How does a small protein hold on to a surface where oily side chains lie among charged and polar ones? It has to shield the former from water without leaving the latter short of partners. The target here is a bacterial MPN domain-containing protein. Every structure and binding outcome below is a computed prediction, with nothing measured in an assay.

Target sequence: MKSLPQRVTMDWDFWTIGNEPWKCILDHSVGDYPKEACGILLCPRARPWNITDAYPTRNATSEDAATRYLVDPLEFLQVQKWAEQRELDICGFYHSHPDFSAVPSEYDQEFAWEGYLYLIFSVKDGVFEESRAWRWDAVEERFKEVFSPTTI

Starting binder, a 72-residue minibinder: RYPGEKKYTNYEEFRKEIKKKYGVEDEEFAKTAFEIYLKYFGEASLDGFMRVMLFLKHHGVSPEYLREVFLQ

Modelled complex:
């Protein structure tokens, strides 16, 4: 079973992100090229997928970092503690795809959980190309794209 | 602390609750994760603990690794 403990059933039509977390993710994704960057997305508990903070994490993978990522477990614990003190939840993760599209890979599908937003930044030749957001549907066992009505 | 949310510092009481509510069967892993959670948070809530434990278990982190890295 790949689901977080449920708090509330949500309408998953769209997501939003503030200017500061967007810039943080962009700088991290471009800066770590050609390695996959990864990090944690934070949202107000009352407004899931309204991303107000991004926390860049070390890519802790033991495999090829150009095609794999792993969020550092110590950083996850630290961010969880920080978020609980501020009425924030970890609502998802981001990672970059150096030289690949912003579409989840088979590796991404293997590690996906229902209830998280997965934000992917495509960086080709060291230049940002596009970002797309995804959710895991545990019933259909596939990613479904989540659209943003605004870009910042 | 969140108002109204029950907090735990005793593993035996907590173990029964997570087994009952979430069907947790890997008790060695759960106990190790609970020790880590207490070290970093001082007490455990069901929701907060389950988020951490599921993250660690999903990423293939063994009890031995957890103790080496987080409990020293």
């Amino acid at each position: 079973m790949k689901s977080l403990p449920q708090r509330v059933t949500m309408d998953w039509d769209f997501w939003t992100i503030g200017n500061e977390p967007w810039k943080c993710i962009l700088d991290h994704s471009v800066g770590d090229y050609p390695k996959e960057a990864c990090g944690i997305l934070l949202c107000p508990r009352a407004r899931p997928w309204n991303i107000t903070d991004a926390y860049p994490t070390r890519n802790a993978t033991s495999e090829d970092a150009a095609t794999r990522y792993l969020v550092d477990p110590l950083e996850f614990l630290q961010v969880q503690k920080w978020a609980e003190q501020r009425e924030l939840d970890i609502c998802g993760f981001y990672h970059s795809h150096p030289d690949f599209s912003a579409v989840p890979s088979e590796y991404d599908q293997e590690f996906a959980w229902e209830g998280y937003l997965y934000l992917i930044f495509s960086v080709k030749d060291g230049v940002f190309e596009e970002s797309r957001a995804w959710r895991w549907d545990a019933v259909e066992e596939r990613f479904k794209e989540v659209f943003s009505p605004t870009t910042i | 602390r969140y108002p109204g949310e029950k907090k735990y510092t005793n593993y035996e009481e907590f173990r029964k609750e997570i087994k009952k509510k979430y069907g947790v069967e890997d008790e060695e892993f759960a106990k190790t994760a609970f020790e880590i959670y207490l070290k970093y948070f001082g007490e455990a809530s069901l929701d907060g603990f389950m988020r951490v434990m599921l993250f660690l278990k999903h990423h293939g982190v063994s009890p031995e690794y957890l103790r080496e890295v987080f409990l020293q």

Each candidate is made by mutating the running best, initially this binder, and is compared with it.

Q: What does F70Y do in the binder's fourth helix?

A: Predicted affinity is lower. Binder Phe70 rests against the target's nonpolar Pro73, Leu74 and Leu77, whereas the tyrosine candidate cannot be placed reliably. The added hydroxyl may be costly to bury in that oily patch.

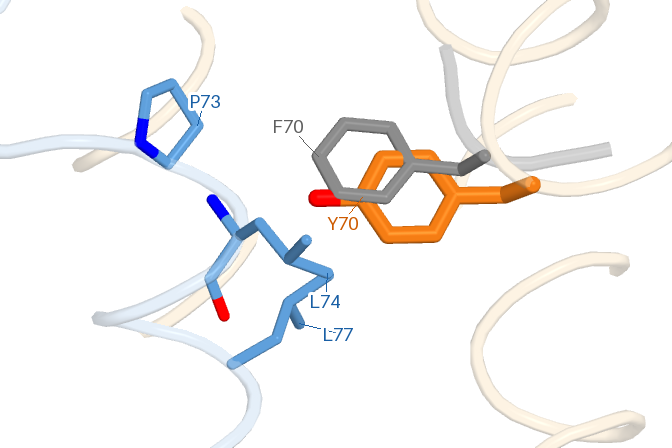
F70Y, with the old side chain gray, the new one orange, and target Pro73, Leu74 and Leu77 blue. Dashes in these pictures mark polar contacts in a single prediction; the text follows the consensus of the predictions, so the two can differ.

Q: How do F41L, L56Y and F70W fare together?

A: This candidate is predicted to bind worse, and its placement is uncertain. Originally, binder Phe41 lies against target Gln80 and Lys81, and binder Leu56 grazes target Pro73. Larger side chains at 56 and 70 might crowd that proline, but no single mutation can be blamed.

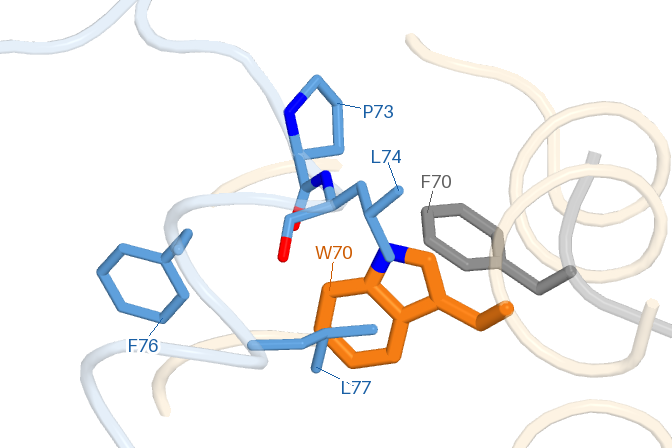
F70W laid onto the earlier pose, beside target Pro73, Leu74, Phe76 and Leu77.

Q: What about F41M, A44I and R51D?

A: Predicted binding is reduced. Binder Arg51, in the third helix, sits near the like-charged target Arg7, so an acid looks complementary, yet no dependable complex emerges. Losing the ring at 41, or enlarging loop residue Ala44, which had no steady contact, may outweigh any benefit.

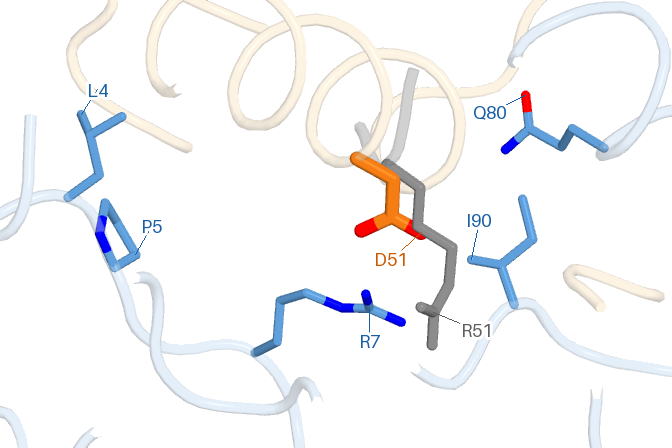
R51D near target Leu4, Pro5, Arg7, Gln80 and Ile90.

Q: What follows from Y8F, A33L and F41M?

A: Predicted affinity is lower, with no convincing bound arrangement. Of the three binder positions, only Phe41 consistently touched the target, although the other mutations could disturb the binder's own fold.

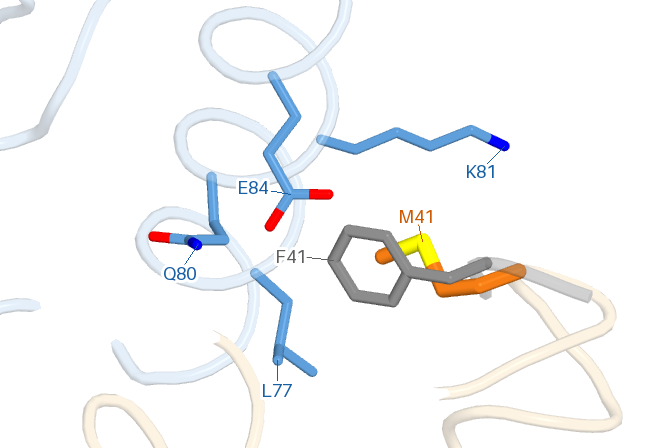
F41M laid onto the earlier pose, with target Leu77, Gln80, Lys81 and Glu84.

Q: What happens with K21R in the first helix?

A: The candidate is predicted to bind better and becomes the running best. Binder Lys21 had no regular partner, and arginine, also positive, only brushes target Met1. Binder Tyr22 now meets Met1, while binder Tyr37 reaches target Leu77 and moves its hydrogen bond from target Glu84 to Gln80. Some other contacts are lost, and the benefit is probably indirect.

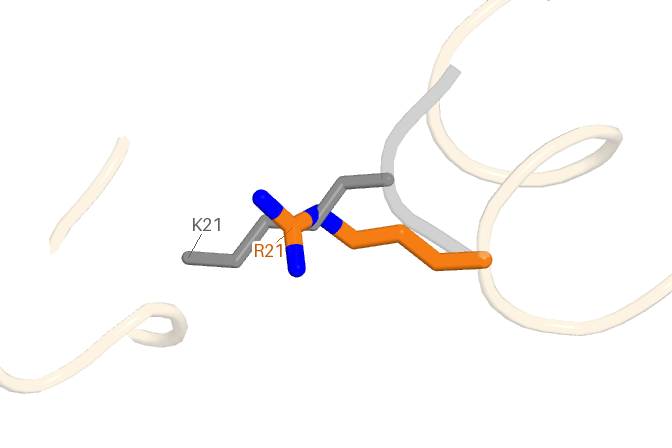
K21R, with no target residue close enough to draw.

Q: And Y22F, one position along?

A: Predicted binding is reduced. Without its hydroxyl, the ring lies against target Pro5 instead of Met1. Elsewhere, binder Met50 leaves target Trp113 and binder His59 leaves target Leu70, suggesting that a small change here alters how distant parts sit.

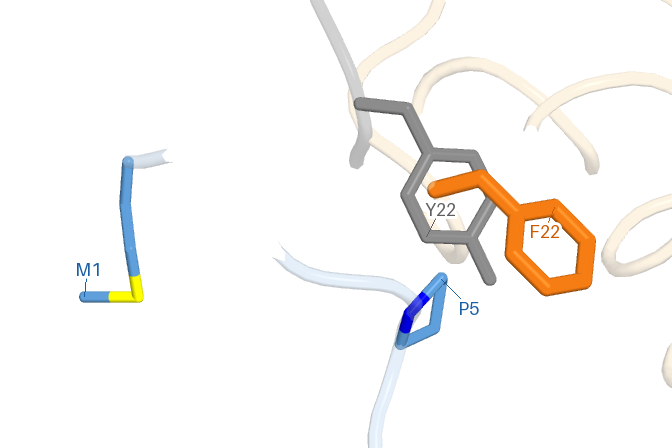
Y22F beside target Met1 and Pro5.

Q: What does L56Y do alone in the third helix?

A: Predicted affinity is far lower. In the running best, binder Leu56 fits against target Pro73 and Phe76, and with tyrosine no reliable placement is found. In these surroundings, the longer side chain may lack room.

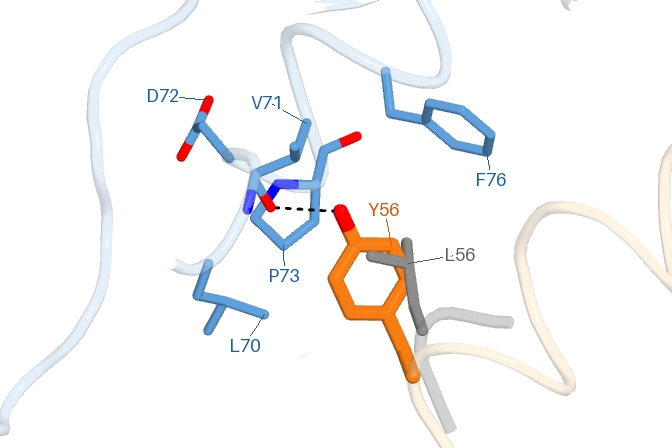
L56Y with target Leu70, Val71, Asp72, Pro73 and Phe76.

Q: How does Y2V, near the binder's amino terminus, turn out?

A: It is predicted to bind worse. Binder Tyr2 spreads across target Pro5, Gln6 and Arg7, while valine only skims target Arg45. The short side chain probably cannot cover the same surface.

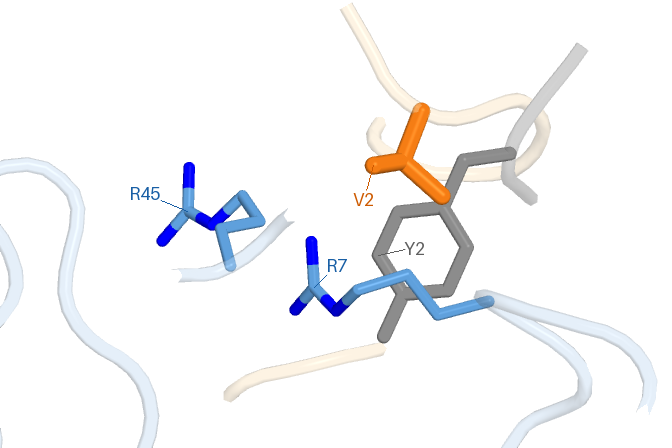
Y2V, with the old binder laid onto the new pose, near target Arg7 and Arg45.

Q: What is the effect of Y22D?

A: Predicted affinity is lower. Aspartate gives up target Met1 and finds no lasting replacement. The binder shifts, gaining contacts elsewhere but pulling its Tyr37 off target Leu77 and Gln80. Since phenylalanine also falls short, both ring and hydroxyl may matter at 22.

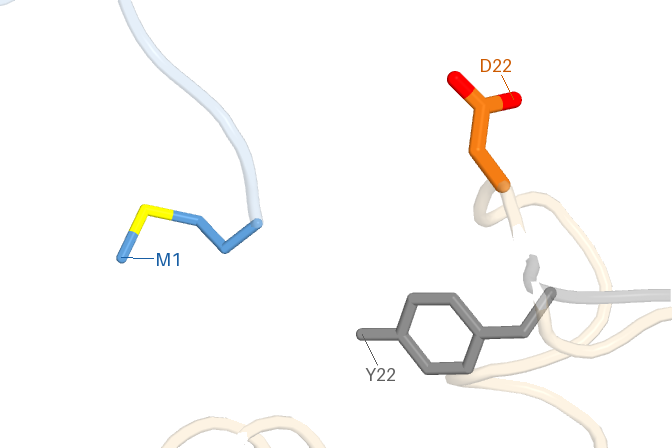
Y22D beside target Met1.

Q: What comes of combining F41V, G48A and V69I?

A: Predicted binding is essentially unchanged, and the running best stays. Binder Val41 meets target Gln80 and Lys81, where phenylalanine met Leu77 and Lys81. Binder Ala48 remains marginal, and Ile69 loses the valine's contact with target Leu74. As the binder shifts, gains such as a salt bridge from its Lys7 to target Glu84 may offset the losses.

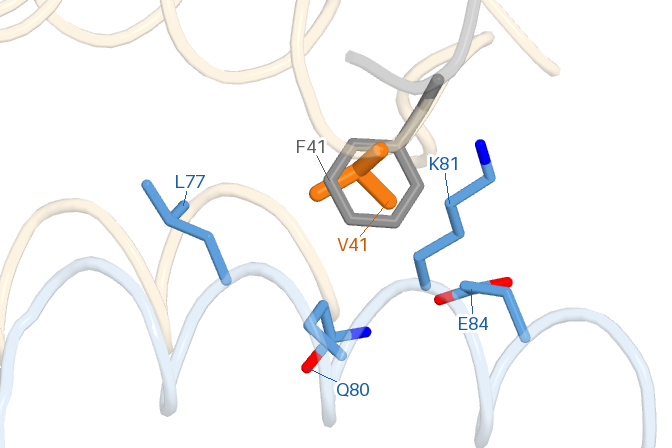
F41V, with the old binder laid onto the new pose, beside target Leu77, Gln80, Lys81 and Glu84.

Q: How do A44L, F49L and L56Y fare as a set?

A: Predicted binding is greatly improved, making this the running best. Binder Leu44 reaches target Leu77, Gln80 and Lys81, which alanine did not, while Leu49 newly grazes target Leu77. Binder Tyr56 keeps the leucine's contacts with target Pro73 and Phe76, adds Leu70, and hydrogen bonds to the target backbone at Val71 and Asp72.

The binder also resettles. Its Glu43 forms a salt bridge with target Lys81 and its Ser45 hydrogen bonds to target Glu84, while its Tyr2, Tyr22 and Tyr37 give up some contacts. Because L56Y alone is strongly unfavorable, one or both accompanying mutations probably allow a seating that suits tyrosine.

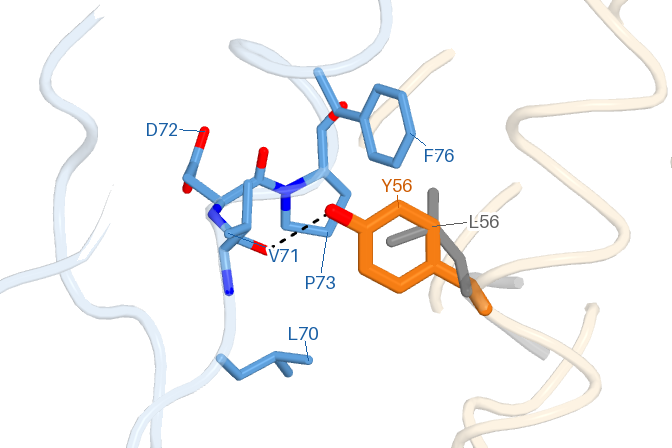
L56Y among target Leu70, Val71, Asp72, Pro73 and Phe76.

Q: What do L44F, Y56I and H59M do?

A: The candidate is predicted to bind far worse. Binder Ile56 retains target Pro73 and Phe76 but loses Leu70 and the backbone hydrogen bonds. Binder Phe44 misses target Gln80, while Met59 keeps the histidine's partners, target Leu70 and Phe111. The missing hydroxyl is a plausible cause, though it is not isolated.

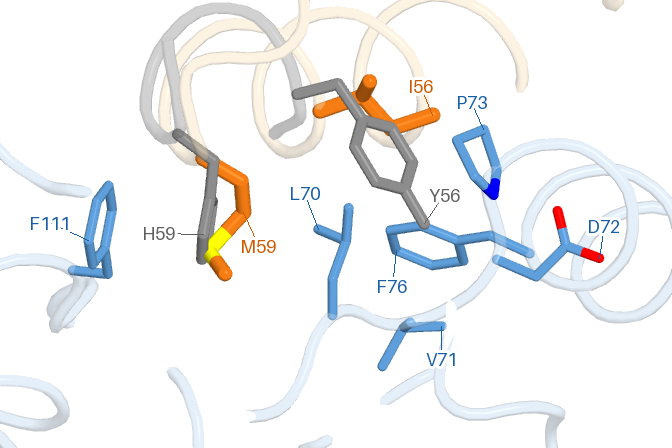
Y56I and H59M with target Leu70, Val71, Asp72, Pro73, Phe76 and Phe111.

Q: What about S45N, R51F and L54K?

A: Predicted affinity is much lower, and the complex is uncertain. The mutations replace the serine bonded to target Glu84, the arginine lying along target Leu4 and Arg7, and a leucine at the edge of target Trp113. Removing the like-charge pairing with Arg7 apparently does not compensate.

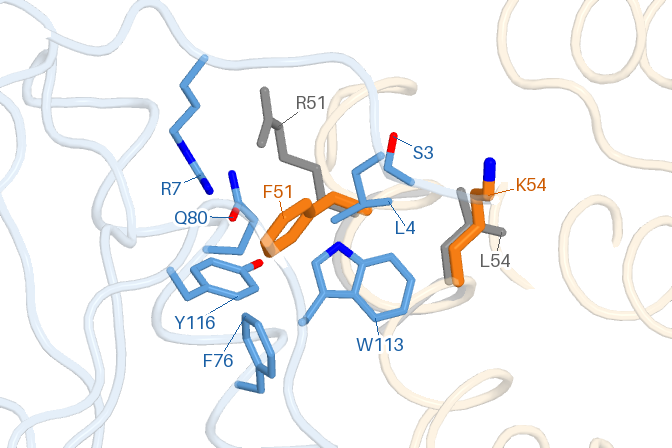
R51F and L54K laid onto the earlier pose, near target residues including Leu4, Arg7 and Trp113.

Q: How does the combination of D47I, Y56M and V69W compare?

A: Predicted binding is sharply reduced. Binder Met56 touches target Pro73 and Phe76 but, like isoleucine, lacks the tyrosine's hydrogen bonds and its reach to Leu70. Binder Trp69 meets target Leu74 only lightly, and position 47 stays out of contact. The losses at 56 and 69 may outweigh a new salt bridge from binder Arg51 to target Asp89.

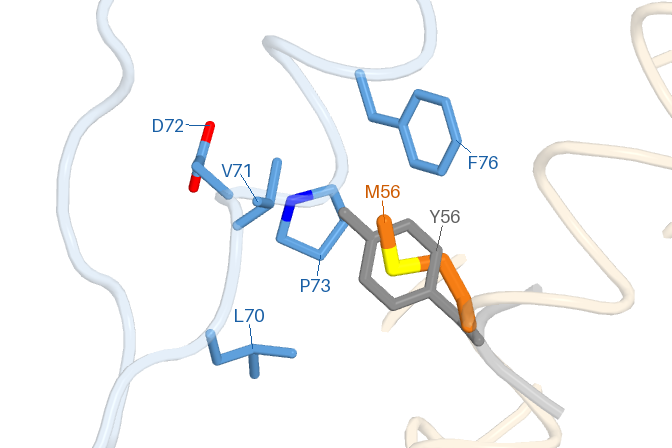
Y56M beside target Leu70, Val71, Asp72, Pro73 and Phe76.

Q: What does L66F do in the fourth helix?

A: It is predicted to bind far worse. Binder Leu66 only brushes target Pro73, and phenylalanine makes no stable contact, though binder Tyr65 and Leu54 gain some. The contacts do not explain so large a drop; the ring might disturb the binder's internal packing.

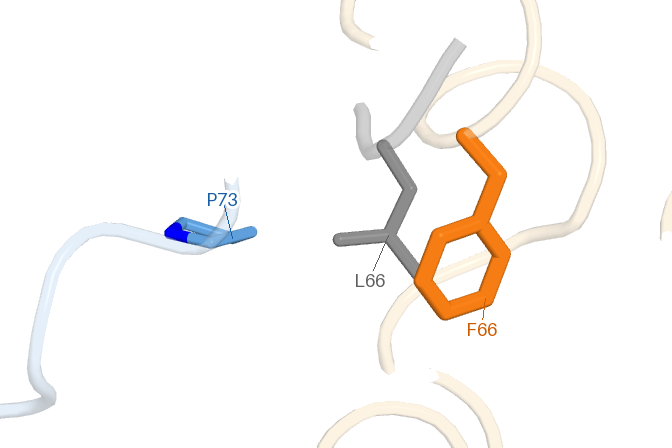
L66F near target Pro73.

Q: What results from L44I, L49F and V61A?

A: Predicted affinity is far lower. Binder Ile44 loses the leucine's hold on target Leu77, Gln80 and Lys81, and positions 49 and 61 lose their light contacts with target Leu77 and Leu70, respectively. The binder shifts, parting its His59 from target Leu70 and its Val69 from target Leu74. Isoleucine's branch near the backbone may fit poorly, but the other mutations could matter as much.

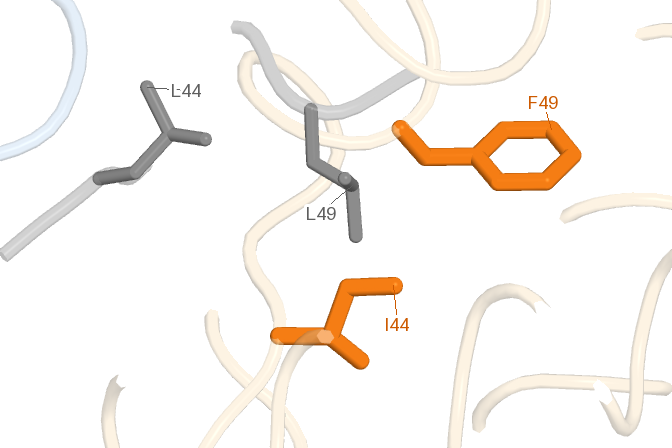
L44I and L49F, with the old binder laid onto the new pose and no target residue close enough to draw.

The best design overall carries K21R, A44L, F49L and L56Y. It is predicted to bind far better than the start, with a confidently modelled interface.

Final sequence: RYPGEKKYTNYEEFRKEIKKRYGVEDEEFAKTAFEIYLKYFGELSLDGLMRVMLFYKHHGVSPEYLREVFLQ

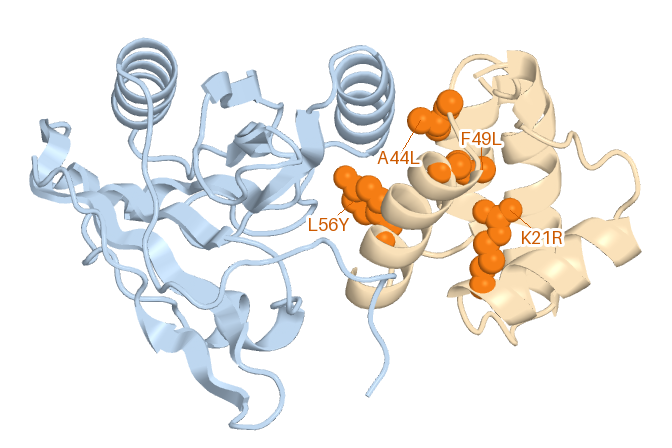
The whole final complex, with the target pale blue, the binder pale orange, and side chains that differ from the start as orange spheres.

Q: What does this target want from a binder?

A: The predictions favor nonpolar cover for target Pro73, Leu74, Phe76 and Leu77, supplied by binder Leu44, Val52, Phe55, Tyr56, Val69 and Phe70. Tyr56 also offers a hydroxyl to the target backbone, but is favored only in designs that carry Leu44 and Leu49. Around this core, the target's Lys81 pairs with an acid at binder position 43, and its Glu84 with a small hydrogen bond donor at 45. Binder His58 and His59 meet the target's loops around Trp113 and Leu70, and Arg21 and Tyr22 are favored at the rim.

The predictions argue against a hydroxyl at binder position 70, phenylalanine at 66, and combinations that replace Leu44 or exchange Tyr56 for a purely nonpolar side chain. They favor oily side chains of fitting shape, bordered by well-placed polar partners, over added bulk alone.